# A nanobody against a PaaI family thioesterase

How do you hold on to a surface where greasy side chains sit right beside polar ones? Covering a hydrophobic patch is generally favorable, but each polar group buried along with it gives up its water and needs a new partner. That is the problem posed by our target, a PaaI family thioesterase from an unclassified Paracoccus. The site combines a helix, some strand residues and the neighboring loops.

Here is the target sequence, which may be just one domain of the protein: MLLDSACGIAVHSQLGANRGYTTLELKVSYLRGLSERSGKVRATGRTVSVGRRVAFAEATLHDGDGRLCATATSTLLVFDVENRQRAKDLPMTVRGEHGQG

And here is the starting binder, a nanobody: QVQLQESGGGLVQAGGSLRLSCKASGIISSIINMTWYRQAPGKERELVALINYEDYPYTVDSVKGRFTISRDNVQNTVYLEMNNLKPEDTAVYYCNAFDRLRLQQYWGQGTQVTVSS

Structure prediction before any mutation:
Amino acid sequence: MLLDSACGIAVHSQLGANRGYTTLELKVSYLRGLSERSGKVRATGRTVSVGRRVAFAEATLHDGDGRLCATATSTLLVFDVENRQRAKDLPMTVRGEHGQG
Amino acid sequence: QVQLQESGGGLVQAGGSLRLSCKASGIISSIINMTWYRQAPGKERELVALINYEDYPYTVDSVKGRFTISRDNVQNTVYLEMNNLKPEDTAVYYCNAFDRLRLQQYWGQGTQVTVSS
């Protein structure tokens, strides 16, 4: 689901290389139906907060005309991830835009 | 276990293009995210781009519009298309895969990208 992906990817982009996530809860509000005439839909996510164990994110879905079609809020579990090969261990956190054509 | 092999690096002039590949093999059914990182000499390893199992992409602001991440599920390969390359893109590029079921990640060996002015 694009809204879950948008939320999860937003959180992942804020995590260091040795941190993972999984979705605990996703609430979706549908505002407008989608059809073949909607064109390419676009989901955009952002973090609300990223804590040591829990993150909160939001996402929106727009159609090809830029109309808002859905919103979502998400609660995610955040945890440490073990390396199975030797890692080049450095903090890896950079801001960026999220989007999908 | 999961094995990652990067390829496609090399020497290119500024303004040029390269396409990096990361082929995943082994027990890959629970890999949910594939990520490109890079590390320039004397700098920390930094996130460049990532893509999830639903083909949802993300690129950092410094490369947005120039780099595109994609994947081929038949070949189990993730690509980083790098266009309009700049000297500051010079780095070793590493592929990373996250296994949600095992809560583990895997790294490739890296591929060098060098952009000359």

Everything I say about binding is inferred from computed structures, and neither the structures nor the outcomes have been measured. Residues are numbered sequentially along each chain, without an antibody numbering scheme.

Let's get our bearings. The binder's CDR2 lies against the target's N-terminal helix, around S5, I9 and S13. In CDR1, the binder's N33 reaches target H12 and Y21. CDR3 covers target G20, F79 and V81, while the binder's framework residues Y37 and W107 rest against target A17.

At each step, a script makes an edit to the best design so far, which I'll call the parent sequence. An edit is carried forward only if the variant ranks better than that parent.

## Around the target's helix and N-terminus

We begin in CDR1. If the binder undergoes N33L, its complex with the target is predicted to form far less readily. In the parent sequence, the asparagine lies against target H12 and hydrogen-bonds to H12 and Y21. Leucine is similar in size, but its side chain cannot hydrogen-bond, and the variant has no reliable placement on the target. The likely lesson is that these target residues need a polar partner. We keep N33.

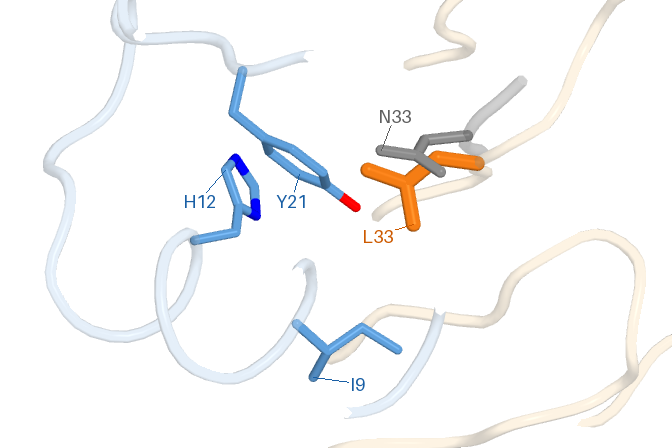
The N33L edit beside target I9, H12 and Y21, with the old side chain in gray, the new one in orange and target residues in blue. Here and below, any dashes link polar atoms that lie close in one sampled model; the discussion ignores those that don't recur across predictions.

Over in CDR2, the E54D variant is predicted to keep about the same affinity. The glutamate touches target M1 and hydrogen-bonds to its backbone and to S5. Aspartate, one methylene shorter, preserves all of this in a shifted pose and adds a hydrogen bond to the backbone of target L2. Either carboxylate seems able to serve here, and the added bond brings no clear advantage, so E54 stays.

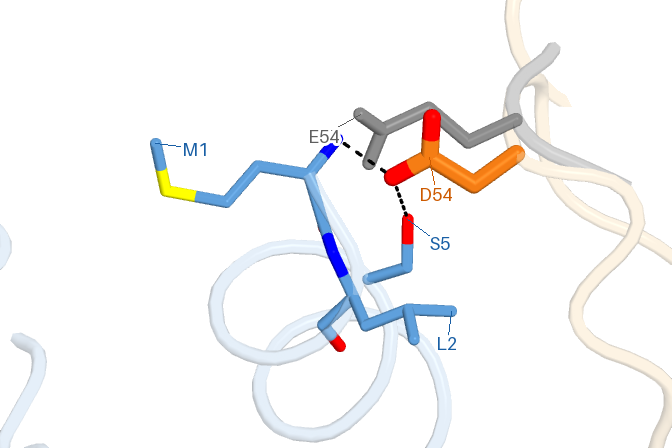
The E54D edit with target M1, L2 and S5.

Following E54L, the target is expected to be bound far worse than by the parent sequence. Leucine could in principle lie against target M1, but it has no way to replace the glutamate's hydrogen bonds to that backbone and to S5, and no dependable pose emerges. Taken with the aspartate result, this suggests that the position needs an acceptor. That makes chemical sense near the start of a helix, where exposed backbone NH groups often welcome a carboxylate.

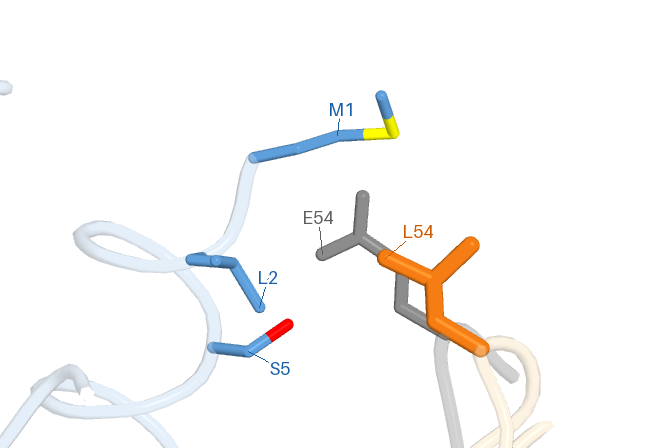
Binder position 54 in the E54L edit, shown with target M1, L2 and S5.

If the binder takes on P57I, also in CDR2, the modelled complex forms less readily. The proline has no consistent contact with the target, and the isoleucine variant cannot be placed with confidence, so contacts don't explain this one. Proline restricts the backbone, and it may help orient its binder neighbors Y56 and Y58, which do touch the helix. We keep the proline.

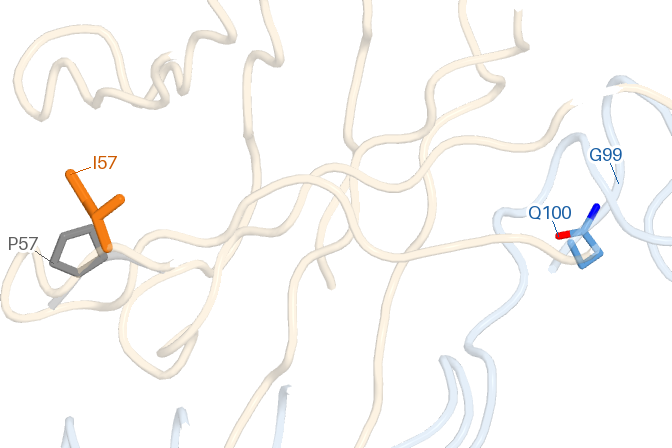
The P57I edit, with the target's G99 and Q100 drawn.

## The hydrophobic surfaces and their edges

Now to CDR3, where the F98G variant suffers a large loss of predicted affinity. The parent's phenylalanine lies across target G20, F79 and V81. A flat ring suits such a patch, since the target's glycine allows a close approach and the other residues offer nonpolar surface. With the ring gone, the binder finds no convincing position. Lost burial is a plausible cause, though a glycine could also loosen the loop. F98 stays.

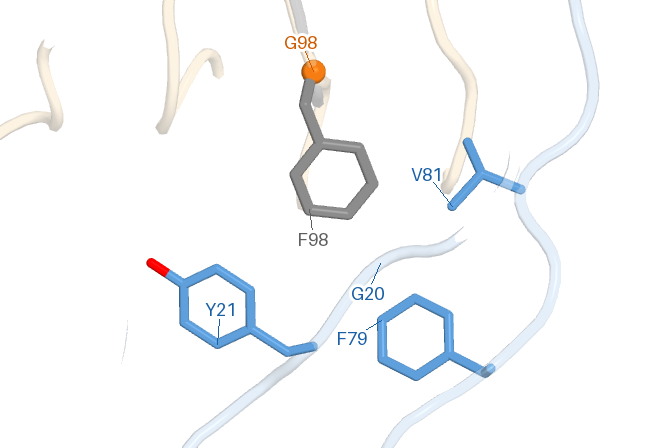
The F98G variant laid onto the earlier design's pose, with target G20, Y21, F79 and V81.

Following Y58Q, back in CDR2, the prediction is that the target is bound worse than by the parent sequence. The tyrosine rests on I9 and S13 of the target's helix. Glutamine keeps a polar tip but trades the broad ring for a flexible chain, and the arrangement of the complex becomes uncertain. I would infer that the ring's coverage of the helix matters.

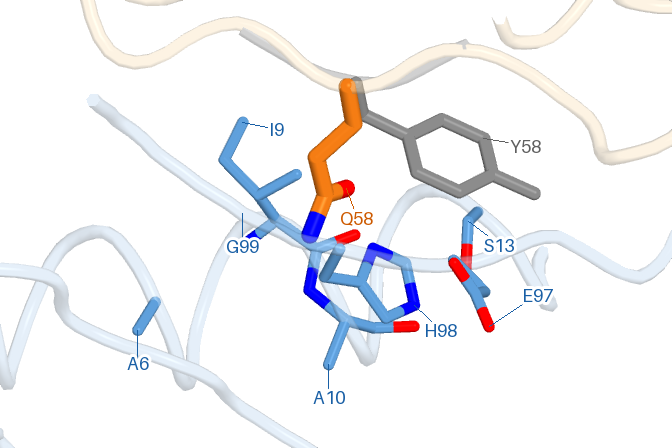
The Y58Q variant laid onto the earlier design's pose, with target residues including A6, I9, A10 and S13.

If the edit is Y58S instead, the complex is expected to form far less readily. Serine has a hydroxyl, as tyrosine does, but very little bulk to lay against target I9 and S13, and again there is no trustworthy pose. Notice that the smaller replacement fares worse than the larger one. That fits a need for contact area, and the parent sequence keeps Y58.

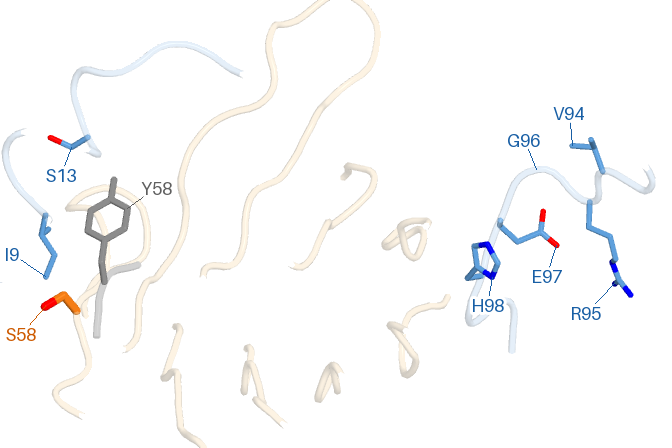
The Y58S edit with target I9, S13 and the stretch from V94 to H98.

The R100P variant, in CDR3, loses a great deal of predicted affinity. The arginine only grazes target T22, so there is little direct contact to lose, yet the proline variant has no well-defined place on the target. The explanation may lie within the binder, because proline removes a backbone NH and limits the shapes available to the loop carrying F98. The edit is dropped.

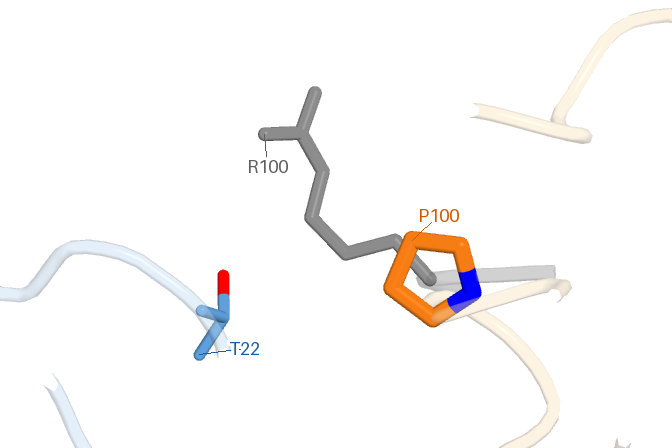
The R100P edit beside target T22.

Following D55E, the target is predicted to be bound better than by the parent sequence. This CDR2 edit keeps the charge and adds a methylene, and neither residue makes lasting contact with the target. The pose does shift, and binder L50 now also touches target S13. The benefit may therefore come from how the binder sits on the helix, although the contacts don't tell us how the longer side chain brings that about. D55E enters the parent sequence.

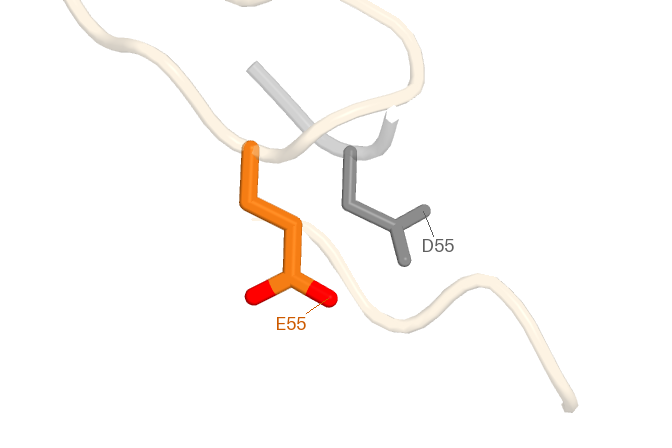
The D55E edit, with no target residue close enough to be drawn.

If this new parent undergoes Y56K, its computed complex forms far less readily. The tyrosine in CDR2 nestles against target S5, A6, I9 and A43, and hydrogen-bonds to the backbone of A43. Lysine can also donate hydrogen bonds, but it is narrow, flexible and charged, and the variant gives no reliable pose. It probably fills this space poorly, and its charge would be costly to bury. We keep Y56.

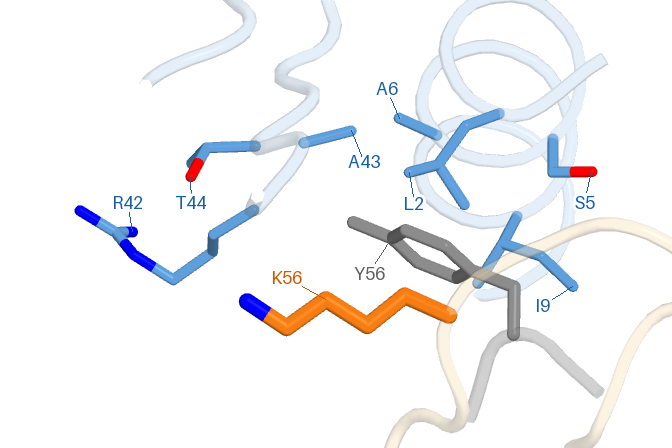
The Y56K variant laid onto the earlier design's pose, with target residues including S5, A6, I9 and A43.

## Target H12, Y21 and T22, and the loop around R84

The R100Q variant gains predicted affinity. In the current parent, the arginine lies against target T22, whereas the glutamine merely brushes target Y21, so added contact does not account for the gain. Perhaps a smaller, neutral side chain is easier to accommodate at this edge. Unlike proline, glutamine also leaves the backbone its usual freedom, which could reconcile the results at this position. R100Q is carried forward with D55E.

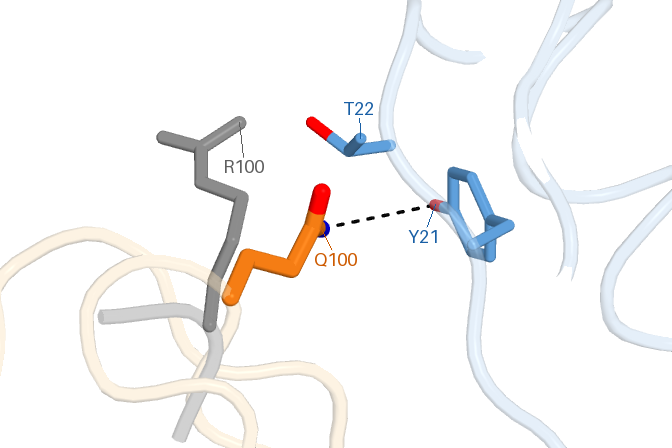
The R100Q edit with target Y21 and T22.

Following N33D, the target is expected to be bound better than by the parent sequence. Aspartate has nearly the shape of asparagine. It retains the hydrogen bonds to target H12 and Y21 and the packing against H12, and now packs against Y21 as well. A carboxylate is a strong acceptor for a tyrosine hydroxyl or a histidine NH, so it may reinforce just the interactions that leucine cannot make. N33D joins the parent sequence.

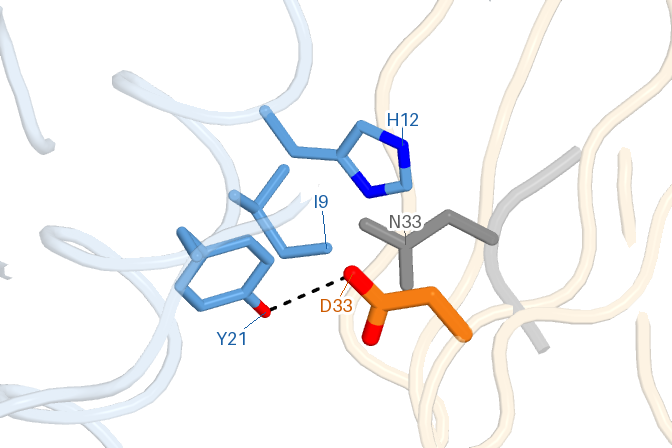
The N33D edit with target I9, H12 and Y21.

If the binder undergoes Q104R, its complex is predicted to form about as readily as before. This CDR3 glutamine lies against target R84 and hydrogen-bonds to it. Arginine gives up those contacts and makes a salt bridge with target E82. It looks like an even trade, perhaps because the new charge pair has to pay for shedding water. The parent sequence keeps Q104.

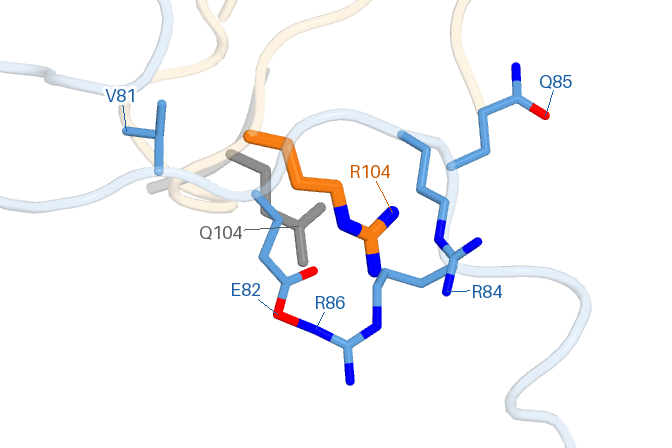
The Q104R edit with target V81, E82, R84, Q85 and R86.

## Hydrogen bonds along the helix, and packing on the loop

The Y56W variant loses much of its predicted affinity. Tryptophan touches the same target residues as tyrosine, S5, A6, I9 and A43, and even reaches L2, but the hydrogen bond to the A43 backbone disappears. The effects also spread. Binder D33 loses its hydrogen bond to target H12 and its packing against H12 and Y21, while binder Q100 gains a hydrogen bond to Y21. My reading is that the larger ring sacrifices a local bond and disturbs the CDR1 contacts too, so touching more of the target doesn't pay. Y56 stays.

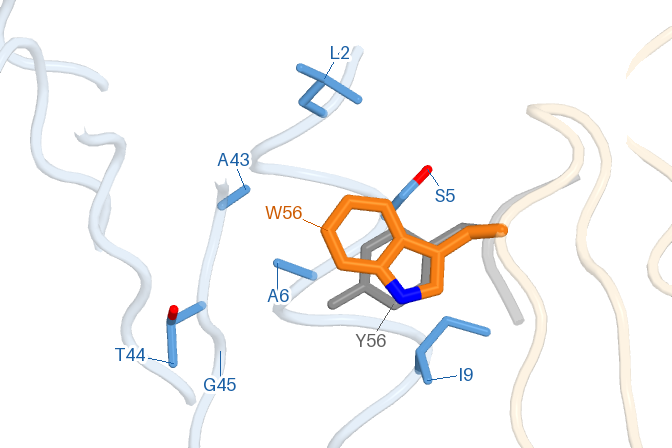
The Y56W edit with target L2, S5, A6, I9 and A43 to G45.

Following D33G, the modelled binding is far worse than that of the parent sequence. Glycine removes the side chain that bonds to and lies against target H12 and Y21, and the binder can no longer be positioned with any assurance. Added flexibility in CDR1 could contribute, but the simplest inference is again that these target residues need their polar partner. We keep D33.

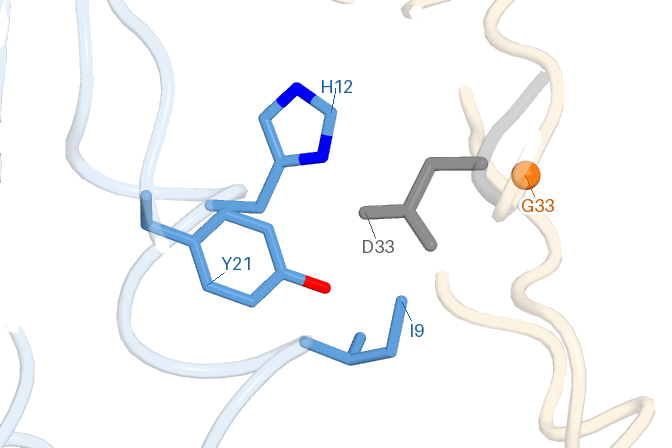
The D33G variant laid onto the earlier design's pose, with target I9, H12 and Y21.

With Y56Q, the complex is expected to form less readily. Glutamine makes a hydrogen bond to target S5, but it loses the tyrosine's packing on the helix and on A43, along with the bond to the A43 backbone. Nearby, binder N52 loses its own hydrogen bond to S5, and binder E54 stops packing against target M1. The new bond thus seems to come at a neighbor's expense, with nothing replacing the ring. This edit is set aside.

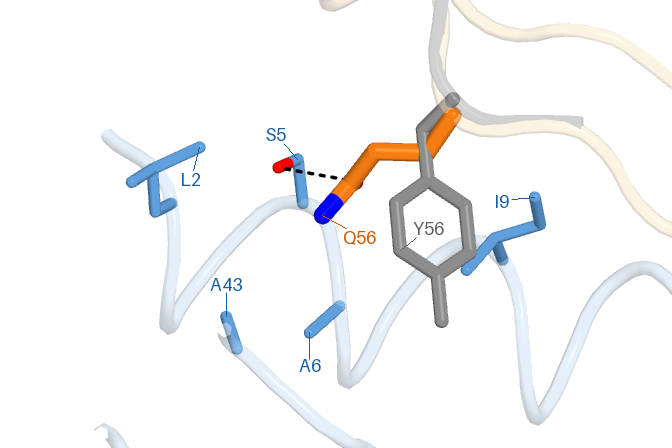
The Y56Q edit, with the old binder laid onto the new pose beside target L2, S5, A6, I9 and A43.

The D33W variant shows a large drop in predicted affinity. Where the compact aspartate engages target H12 and Y21, tryptophan brings a bulky ring with no good acceptor, and no credible pose results. Crowding may play a part, but leucine and glycine also do badly here. What all these replacements lack is a side-chain oxygen to accept hydrogen bonds. D33 remains.

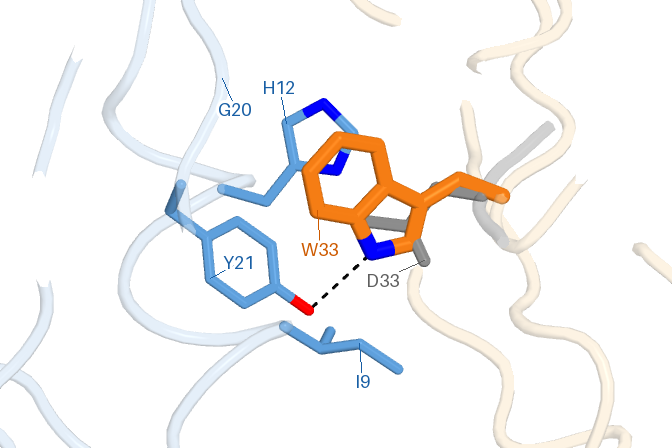
The D33W edit with target I9, H12, G20 and Y21.

Following N52S in CDR2, the target is predicted to be bound worse than by the parent sequence. Like asparagine, serine hydrogen-bonds to target S5 and touches I9. The pose shifts, and contacts even appear elsewhere: binder E54 packs against target S5, binder Y56 hydrogen-bonds to the backbone of target G45, and binder F98 meets target H12. These changes don't explain the loss, though the shorter side chain may draw the binder into a less favorable fit. We keep N52.

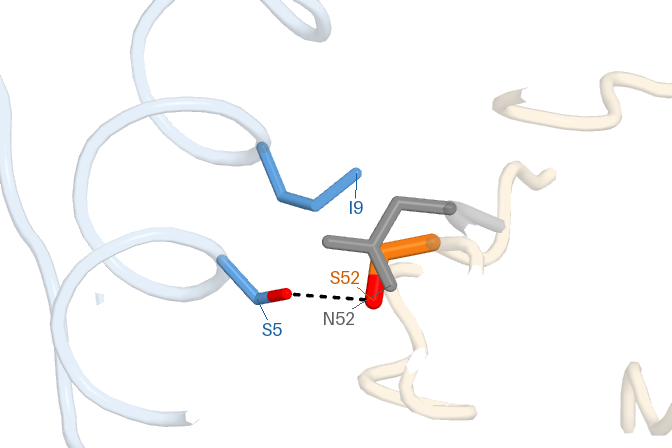
The N52S edit with target S5 and I9.

If the binder undergoes Y106F, the computed complex forms about as readily as the parent's. Either ring in this CDR3 position lies against target R84, which suggests that the hydroxyl contributes little. Binder Q109 picks up a contact with target P91 without any clear benefit, and the parent sequence retains Y106.

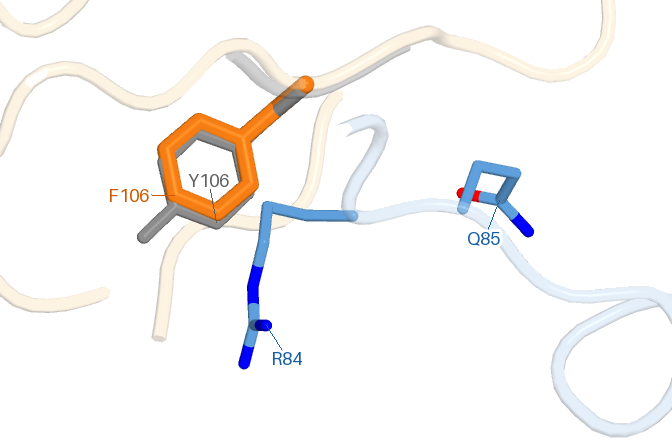
The Y106F edit with target R84 and Q85.

## The whole interface

The best design carries N33D+D55E+R100Q. Its predicted binding is far better than that of the starting nanobody, and its interface is modelled with confidence.

Here is its sequence: QVQLQESGGGLVQAGGSLRLSCKASGIISSIIDMTWYRQAPGKERELVALINYEEYPYTVDSVKGRFTISRDNVQNTVYLEMNNLKPEDTAVYYCNAFDQLRLQQYWGQGTQVTVSS

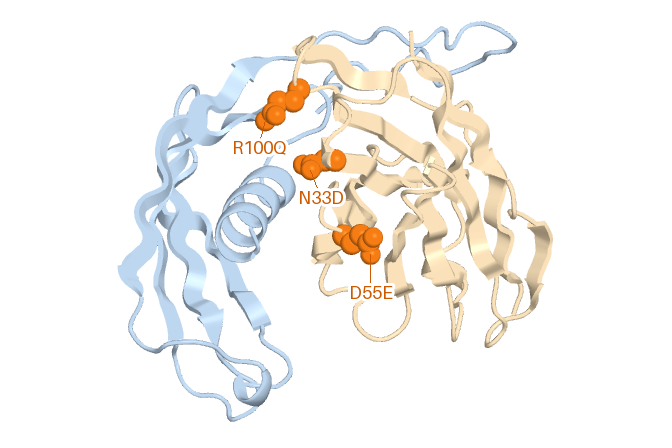
The whole final complex, with the target in pale blue, the binder in pale orange and the side chains of N33D+D55E+R100Q as orange spheres.

So what does this target want from a binder? The predictions favor aromatic rings over its nonpolar patches. Binder F98 covers target G20, Y21, F79 and V81, and binder Y58 covers target I9 and S13. At binder position 56 they favor tyrosine, which combines packing on the helix with a hydrogen bond to the target's A43 backbone. Lysine, glutamine and even tryptophan fall short there.

Beside those rings, the predictions favor well-placed acceptors. Aspartate is the best of the residues tried at binder position 33, facing target H12 and Y21. Either acidic residue serves at position 54, facing the target's N-terminus, and asparagine is preferred to serine at position 52.

At the binder's edges, they favor glutamate at 55, proline at 57 and glutamine at 100, which hydrogen-bonds to target T22 in the final model. Positions 104 and 106 tolerate the replacements tried. What the predictions warn against is stripping away the central rings, putting hydrophobic side chains in place of the acceptors at 33 and 54, cutting position 33 down to glycine, or introducing proline at position 100.